Mutating a minibinder against a Clostridium transposase

A tyrosine on one of the target's helices lay at the centre of the site, surrounded by side chains from the first two helices of an 88-residue minibinder. The target was a Clostridium protein annotated as "transposase and inactivated derivatives", possibly a single domain of it. All structures and binding effects here came from model predictions, and experiments might show something different.

Target sequence: MKRYELDKYKFEIINLYIDQKLSCSKIADKLGCSLCGIYDALKRWKVSTRNLRDSHLVYSVNDDYFSEIDIEEKAYWLGFIYADGYVTGSKLGIAIANLDRMHLEKFKKCIGSDYKIKSYVSNSVYGSCKYCRILINSEKLVKDIMMRKITII

Starting binder: MSEEEFEEFFRENPRRFAKNIVGVLMGVVENLSESEFWEVAKRLLKSMPKEEALEILDEVYERLRSGRFRKNPLIEEFYRFLKEEIER

Predicted starting complex, target first:
């Protein structure tokens, strides 16, 4: 039932996807529906989806958050990144124990990210542990972090 | 403003708070001179409550003993300095 409710918006969704080049995630947010619903609808309508890079969830973030370390909050979060962060290409990642998830959510809010933090299970010889992760795709943010010195507090 | 937030962060998760503060110091070590490191470190500790300083001491100790920071004489000096300041 819910899948076919989107057919009323078919031309709007195709315009957003094809003409305006919005990601499926942004279209879902705009219409107040699930990402899977948009992707399934595009497949039903036989609209050619972009390659994985084009169809990946594009999360927004305040790209300029670390352009100046002008308050102690930013320095603290930069310390968080130095403690548990990693960089891969144009992406900043932080993976931490799930019991610290609320701190990661605070970080997310402060940098203006809409990334949906998920919890995962990692298995080792000593058993399994639960962790959570954020992955921010921003060339500007990564550049600023890699070049940034801690401003005196 | 930030002092109230830091108190809340510490109260909520002392170990996570200490890890992030040590992260700040590690960023300074990698990017600034030794004298600049000591300026930042001493300034950070000047008004720090003893309970927060103790958590930072524990985190620095764990990092030194883990084998990941085998040769960092500045961090070893910082550990000794912090221990003396707490015991004073």
């Amino acid at each position: 039932m819910k899948r076919y409710e989107l057919d009323k918006y078919k031309f709007e969704i195709i315009n957003l996807y094809i003409d305006q080049k919005l990601s499926c995630s942004k279209i879902a947010d705009k219409l107040g529906c699930s990402l899977c619903g948009i992707y399934d609808a595009l497949k039903r309508w036989k609209v050619s989806t972009r390659n994985l890079r084009d169809s990946h969830l594009v999360y927004s973030v305040n790209d300029d958050y670390f352009s100046e370390i002008d308050i102690e909050e930013k320095a603290y979060w930069l310390g968080f990144i130095y403690a548990d962060g990693y960089v891969t290409g144009s992406k900043l990642g932080i993976a931490i124990a799930n019991l610290d998830r609320m701190h990661l959510e605070k970080f997310k809010k402060c940098i203006g990210s809409d990334y949906k933090i998920k919890s995962y299970v990692s298995n080792s010889v000593y058993g399994s542990c639960k962790y959570c992760r954020i992955l921010i795709n921003s060339e500007k943010l990564v550049k600023d972090i890699m070049m940034r010195k801690i401003t005196i507090i | 403003m930030s002092e109230e937030e830091f108190e809340e962060f510490f109260r909520e998760n002392p170990r996570r708070f200490a890890k992030n503060i040590v992260g700040v110091l590690m960023g300074v070590v990698e990017n600034l001179s030794e004298s600049e490191f000591w300026e930042v470190a001493k300034r950070l500790l000047k008004s720090m409550p003893k309970e927060e300083a103790l958590e930072i001491l524990d985190e620095v100790y764990e990092r030194l003993r883990s084998g990941r920071f085998r040769k960092n004489p500045l961090i070893e000096e910082f550990y000794r300095f912090l221990k003396e300041e707490i015991e004073r």

Each step mutated the baseline, meaning the best design so far, and was compared with it. Mutations always refer to the binder.

Step 1. Phe6Trp with Gly23Ser was predicted to be very harmful. Phe6, in helix 1, had rested against target Tyr76, while Gly23, in helix 2, had grazed target Gly79, Tyr82 and Ala83. The variant could not be placed reliably on the target. Both replacements added bulk, so crowding was plausible, but either could have been responsible. Neither was kept.

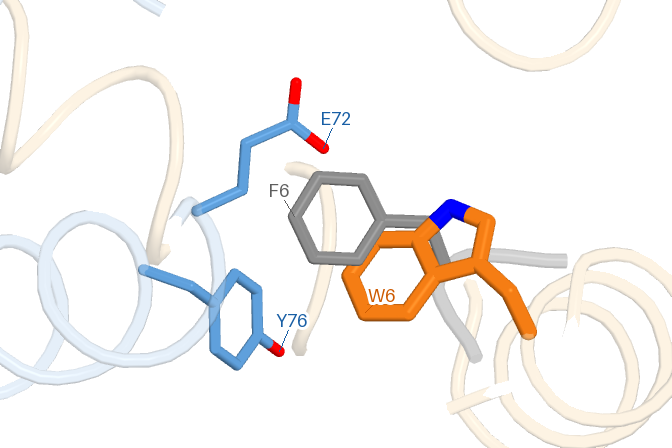
Phe6Trp near target Glu72 and Tyr76, with the variant laid onto the earlier pose; the old side chain is gray, the new one orange and the target's residues blue. In every panel, a dashed line is a polar contact in that particular model; some don't hold up in repeat predictions, and the text doesn't count them.

Step 2. With Arg43Asp, the binder was predicted to bind far more weakly, and the baseline stood. Arg43, in helix 3, had made no lasting contact with the target, yet no dependable pose remained. The contacts did not explain this, although reversing the charge might have disturbed the binder's own fold.

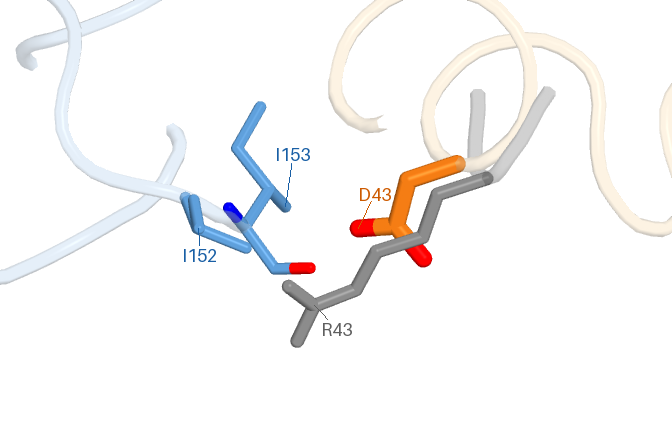
Arg43Asp overlaid on the earlier pose, with target Ile152 and Ile153.

Step 3. Val28Ser was predicted to be helpful and entered the baseline. In the loop after helix 2, the valine had no consistent target contact, and the smaller, polar serine only brushed target Tyr82. So light a touch offered little explanation for the gain.

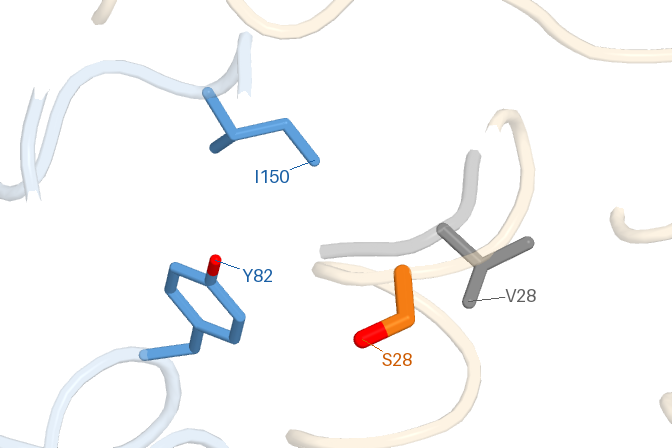
Val28Ser beside target Tyr82 and Ile150.

Step 4. Phe17Lys was predicted to weaken binding greatly and was discarded. Phe17, in helix 2, had packed against target Tyr76, and with lysine there the complex had no trustworthy pose. A flexible, charged side chain was probably a poor substitute for a flat, nonpolar ring against the tyrosine.

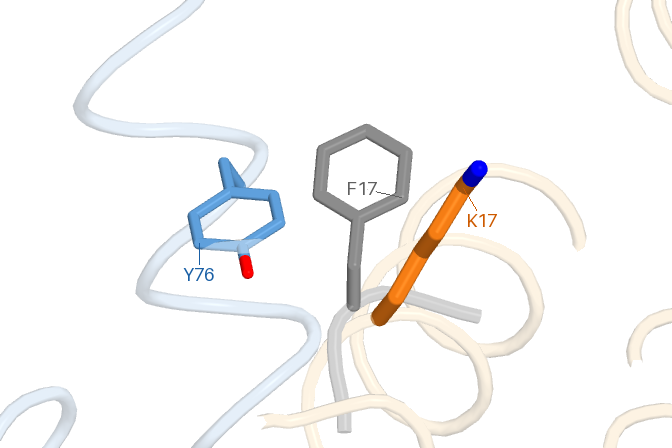
Phe17Lys next to target Tyr76, superimposed on the earlier pose.

Step 5. Phe6Met with Arg63Lys gave a design predicted to bind more tightly, which became the baseline. Met6 gave up the phenylalanine's contact with target Tyr76. In helix 4, Arg63 had hydrogen-bonded to the backbone of target Tyr82, Ala83 and Gly85 and packed against Ala83, Asp84 and Ile153; Lys63 instead formed a salt bridge with Asp84. The binder shifted, bringing its Val24 against target Ala75, its Phe37 against Glu72, and its Val29 backbone into a hydrogen bond with Thr151. The new seating may have mattered, but neither mutation could be credited alone.

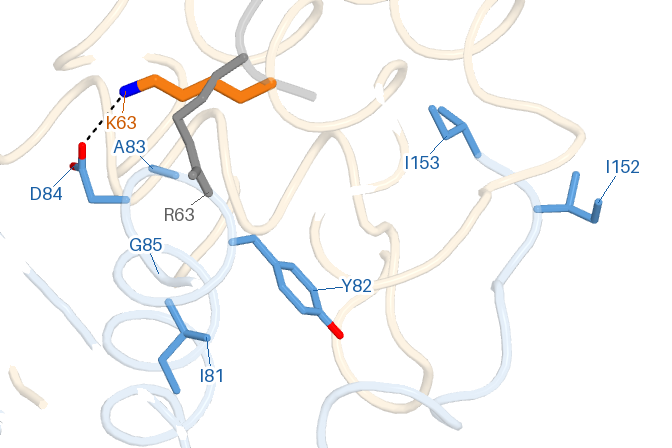
Arg63Lys among target Tyr82, Ala83, Asp84, Gly85 and Ile153.

Step 6. A large loss of affinity was predicted for Arg16Gly with Val60Ala, and the pair was dropped. Arg16, in helix 2, had formed salt bridges with target Asp84 and Asp100 and lain against Phe80 and His103. Val60, in helix 4, had packed on target Ala83. No reliable pose survived. Stripping away the arginine's charge and reach was the likelier cause, though this step could not separate the mutations.

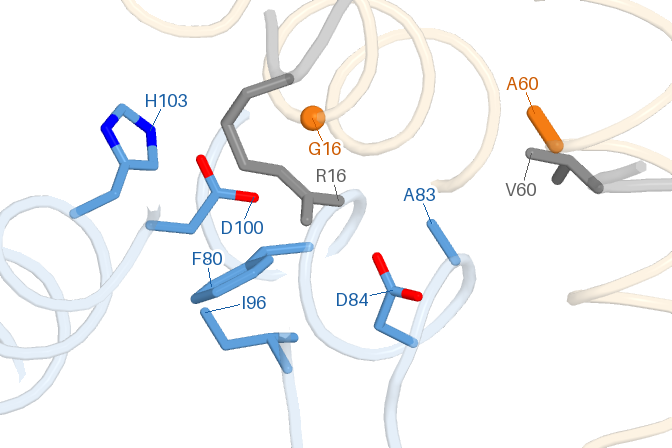
Arg16Gly and Val60Ala laid onto the earlier pose, with target Phe80, Ala83, Asp84, Asp100 and His103.

Step 7. Asn20Phe was predicted to be strongly harmful, leaving the baseline unchanged. From helix 2, Asn20 had hydrogen-bonded to target Tyr76 while packing against both it and Phe80. The variant had no credible placement. Despite the aromatic surroundings, the position seemed to need a compact polar group, and phenylalanine was larger and could not make that hydrogen bond.

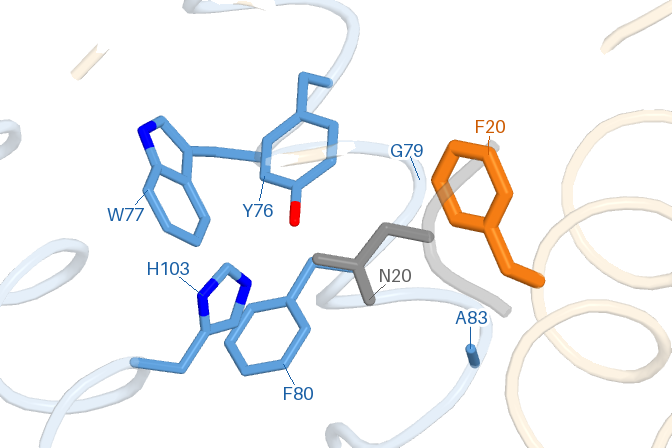
Asn20Phe with target Tyr76, Gly79, Phe80 and His103.

Step 8. Phe81Glu was predicted to be harmless but no improvement, so it was not adopted. Phe81, in helix 5, had leaned on target Ile153, whereas the glutamate held no contact. The binder moved, losing the hydrogen bonds from its Val29 to target Thr151 and its Arg70 to Arg148, along with Asn72's packing on target Ile150. These contacts near the end of the target chain appeared dispensable.

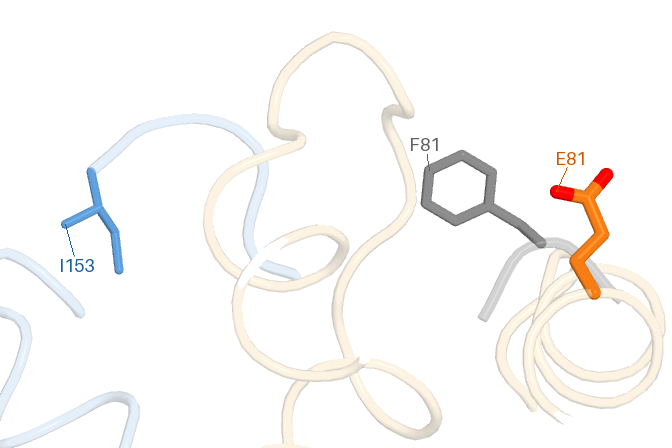
Phe81Glu near target Ile153.

Step 9. Predicted binding hardly changed with Gly27Met and Arg70Phe, and the baseline stayed. In helix 2, Met27 packed on target Tyr82, which the glycine had only skimmed. The loop residue Phe70 retained the arginine's packing on target Met146, Arg148 and Ile150 and added Tyr82, but could not hydrogen-bond to the Arg148 backbone. Binder Glu30 and Asn31 also reached target Ile69 and Thr151, respectively. The added packing may simply have offset the lost bond.

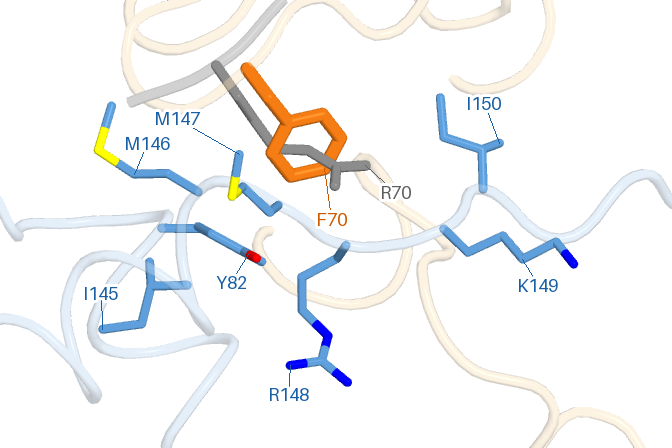
Arg70Phe against target Tyr82, Met146, Arg148 and Ile150.

Step 10. Phe9Leu with Ser28Val was predicted to bind about as tightly as the baseline and was set aside. In helix 1, Leu9 preserved packing on target Tyr76 and His103 and exchanged Lys106 for Trp77. The restored Val28 now packed on target Leu78 and Tyr82. As the pose moved, binder Glu12 traded its salt bridge with target Lys106 for a hydrogen bond to His103. Leucine seemed an adequate nonpolar substitute, and serine's earlier advantage at position 28 may have depended on its surroundings.

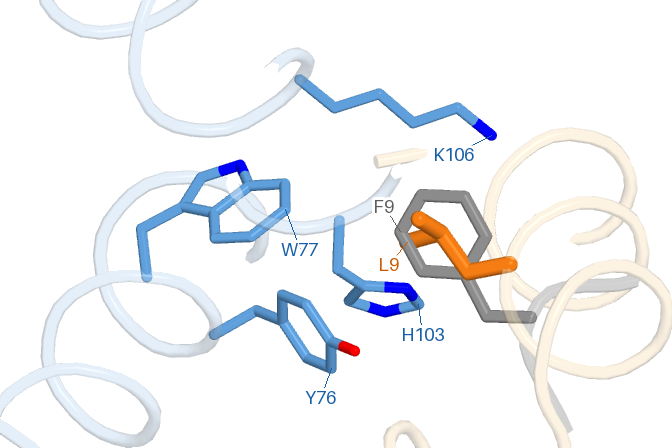
Phe9Leu with target Tyr76, Trp77, His103 and Lys106.

Step 11. Lys19Glu with Asn20Ser was predicted to bind much more weakly and was not carried forward. Lys19, in helix 2, had formed a salt bridge with target Asp84, and Asn20 had bonded to Tyr76. The variant found no convincing pose. Glutamate would be expected to repel the aspartate, and serine may have been too short to replace asparagine; either could have sufficed.

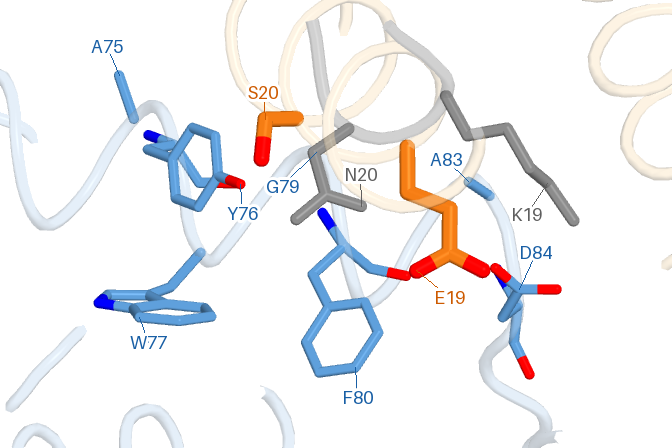
Asn20Ser and Lys19Glu set on the earlier pose, with target Tyr76, Phe80 and Asp84.

Step 12. Arg16Ile was predicted to do substantial harm and was rejected. Isoleucine still packed against target Asp100 and His103, but the salt bridges to Asp84 and Asp100 vanished, as did the contact with Phe80. The binder slid, gaining Met6 packing on target Tyr76 while losing contacts with Glu72, Arg148 and Thr151. This single mutation supported the suspicion from step 6 that the acidic pair needed a long, positively charged partner.

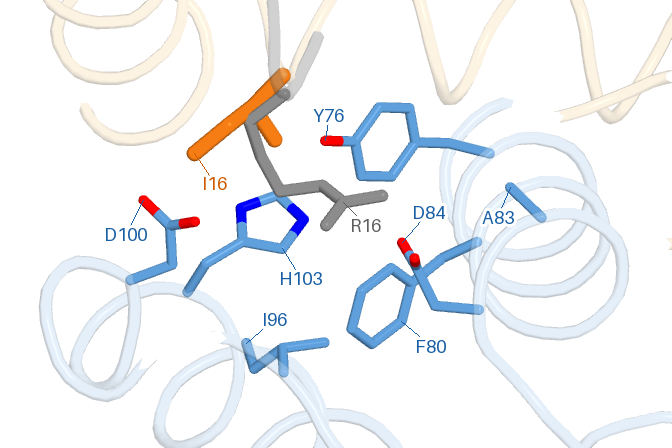
Arg16Ile facing target Phe80, Asp84, Asp100 and His103.

Step 13. Leu32Val with Arg68Gln, both in loops, was predicted to be neutral, so the baseline held. Val32 lost the leucine's faint contact with target Ile69 and Ala75. Arg68 had been marginal too, but Gln68 packed on target Val87 and hydrogen-bonded to its backbone. Binder Ser28 gained bonds to the backbone of target Arg148 and Ile150, while binder Val29, Phe37 and Arg70 lost interactions and Glu5 approached the like-charged target Glu73. Gains and losses apparently balanced.

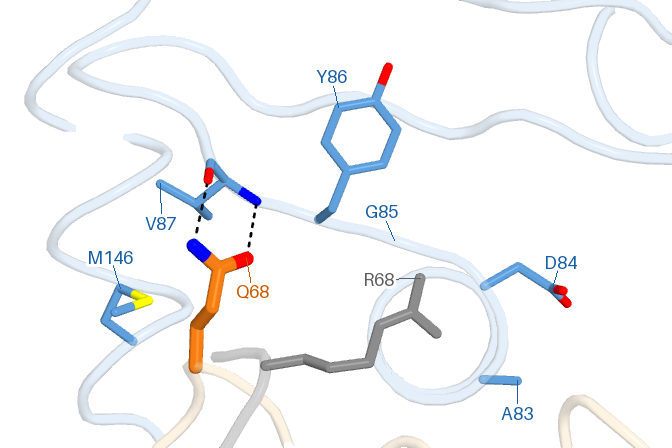
Arg68Gln beside target Gly85, Tyr86 and Val87.

Step 14. Weaker binding was predicted for Gly27Ser with Leu32Pro, and neither was retained. Ser27 packed on target Tyr82, while Pro32 had no stable contact. Binder Phe37 moved from target Glu72 to Ala75, and binder Glu5 and Glu36 came close to target Glu73 and Glu72, respectively. Charge repulsion or a loop stiffened by proline might have contributed, though a similar Glu5 approach had been tolerated in step 13.

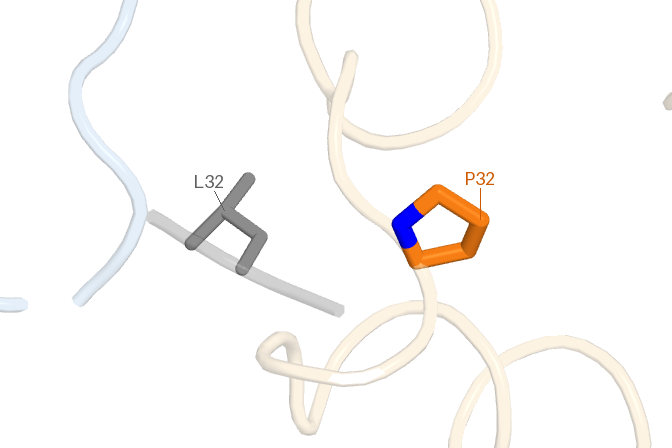
Leu32Pro with the old binder laid onto the new pose, where no target residue is close enough to be drawn.

Step 15. Gly27Leu with Phe37His was predicted to be markedly harmful and was abandoned. Leu27 packed against target Leu78, Tyr82 and Ile150, and His37, in helix 3, added a hydrogen bond to its packing on target Glu72. Binder Val24 moved from target Ala75 to Tyr76, and Val29 lost its bond to Thr151. The mostly richer contacts did not account for the decline. Since methionine had been accommodated at position 27 in step 9, bulk alone was an unlikely explanation.

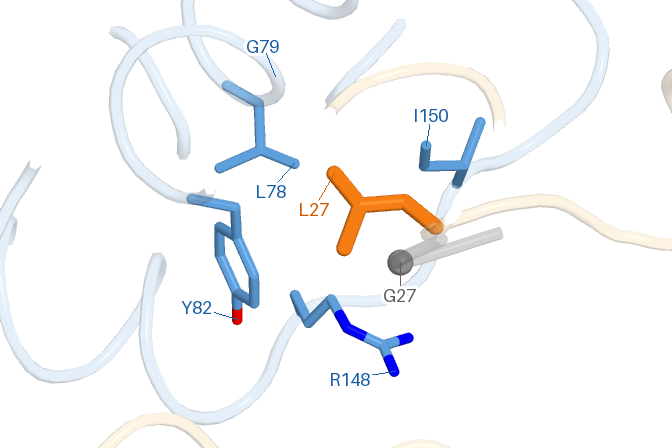
Gly27Leu among target Leu78, Gly79, Tyr82 and Ile150.

Step 16. Asn20Phe with Phe78Tyr was predicted to bind far more weakly, and the baseline remained. Phe78, in helix 5, had packed on target Ile150 and Ile153, and Asn20 had bonded to Tyr76. No pose could be assigned with confidence. Asn20Phe alone had done the same in step 7, so the effect of the tyrosine's added hydroxyl stayed unknown.

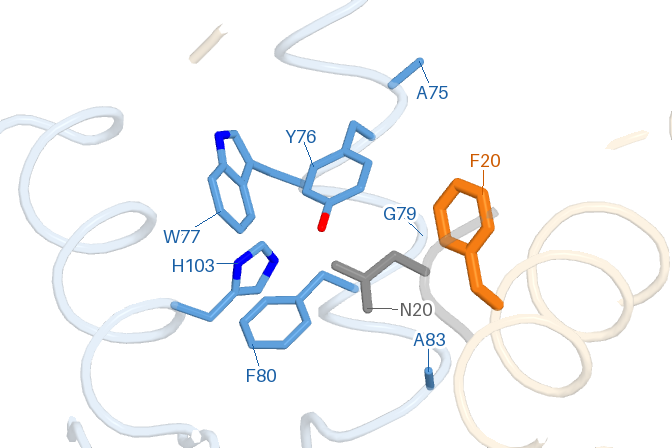
Asn20Phe near target Ala75, Tyr76, Trp77 and Phe80.

Step 17. Glu30Ser was predicted to be harmless, without displacing the baseline. In the loop after helix 2, Glu30 had made a salt bridge with target Arg148 and hydrogen bonds involving Lys149 and Thr151. Serine maintained none of them. These polar contacts were probably worth little because water could readily replace them.

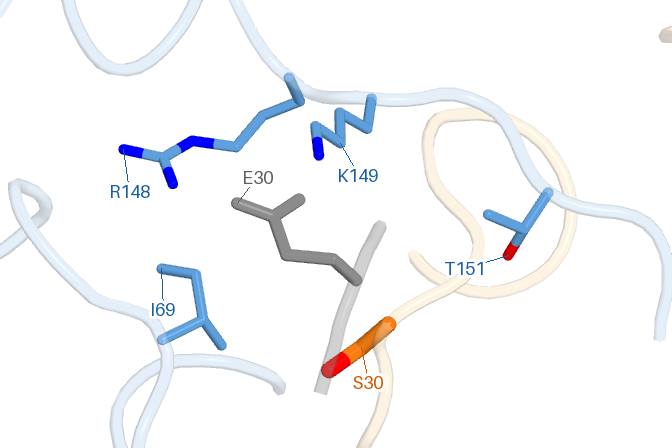
Glu30Ser with target Arg148, Lys149 and Thr151.

The best design was the one from step 5, carrying Phe6Met, Val28Ser and Arg63Lys. It had a confidently modelled interface and was predicted to bind far more tightly than the starting binder.

Final binder: MSEEEMEEFFRENPRRFAKNIVGVLMGSVENLSESEFWEVAKRLLKSMPKEEALEILDEVYEKLRSGRFRKNPLIEEFYRFLKEEIER

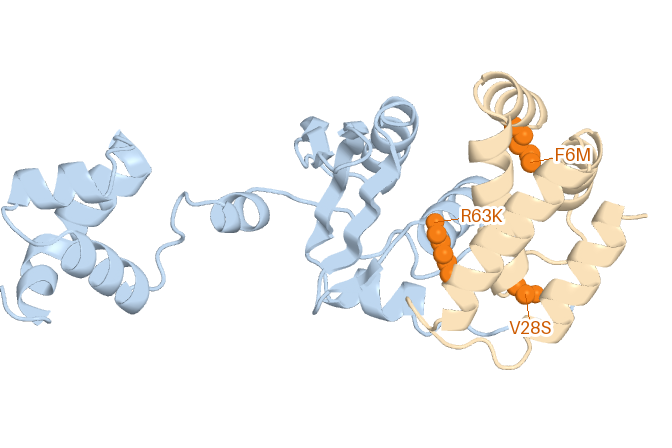
The final complex, with the target in pale blue, the binder in pale orange and the side chains that differ from the start as orange spheres.

Against this target, the predictions favored an interface carried by binder helix 2: an aromatic ring at position 17 against target Tyr76, asparagine at 20 bonding to that tyrosine, and arginine at 16 bridging Asp84 and Asp100. Lysines at binder positions 19 and 63 also paired with Asp84, and position 9 took phenylalanine or leucine against target Tyr76 and His103, although these were tested only in combinations. Binder Phe69, Leu74 and Phe78 supplied further nonpolar packing around target Tyr82 and Ile150, of unestablished importance. Positions 30 and 81 were permissive, and extra contacts from 27, 68 or 70 brought no net gain in the pairs tried. The predictions argued against removing the long cation at 16, placing lysine at 17 or a large ring at 20, and putting aspartate at 43, even though that position made no steady contact with the target.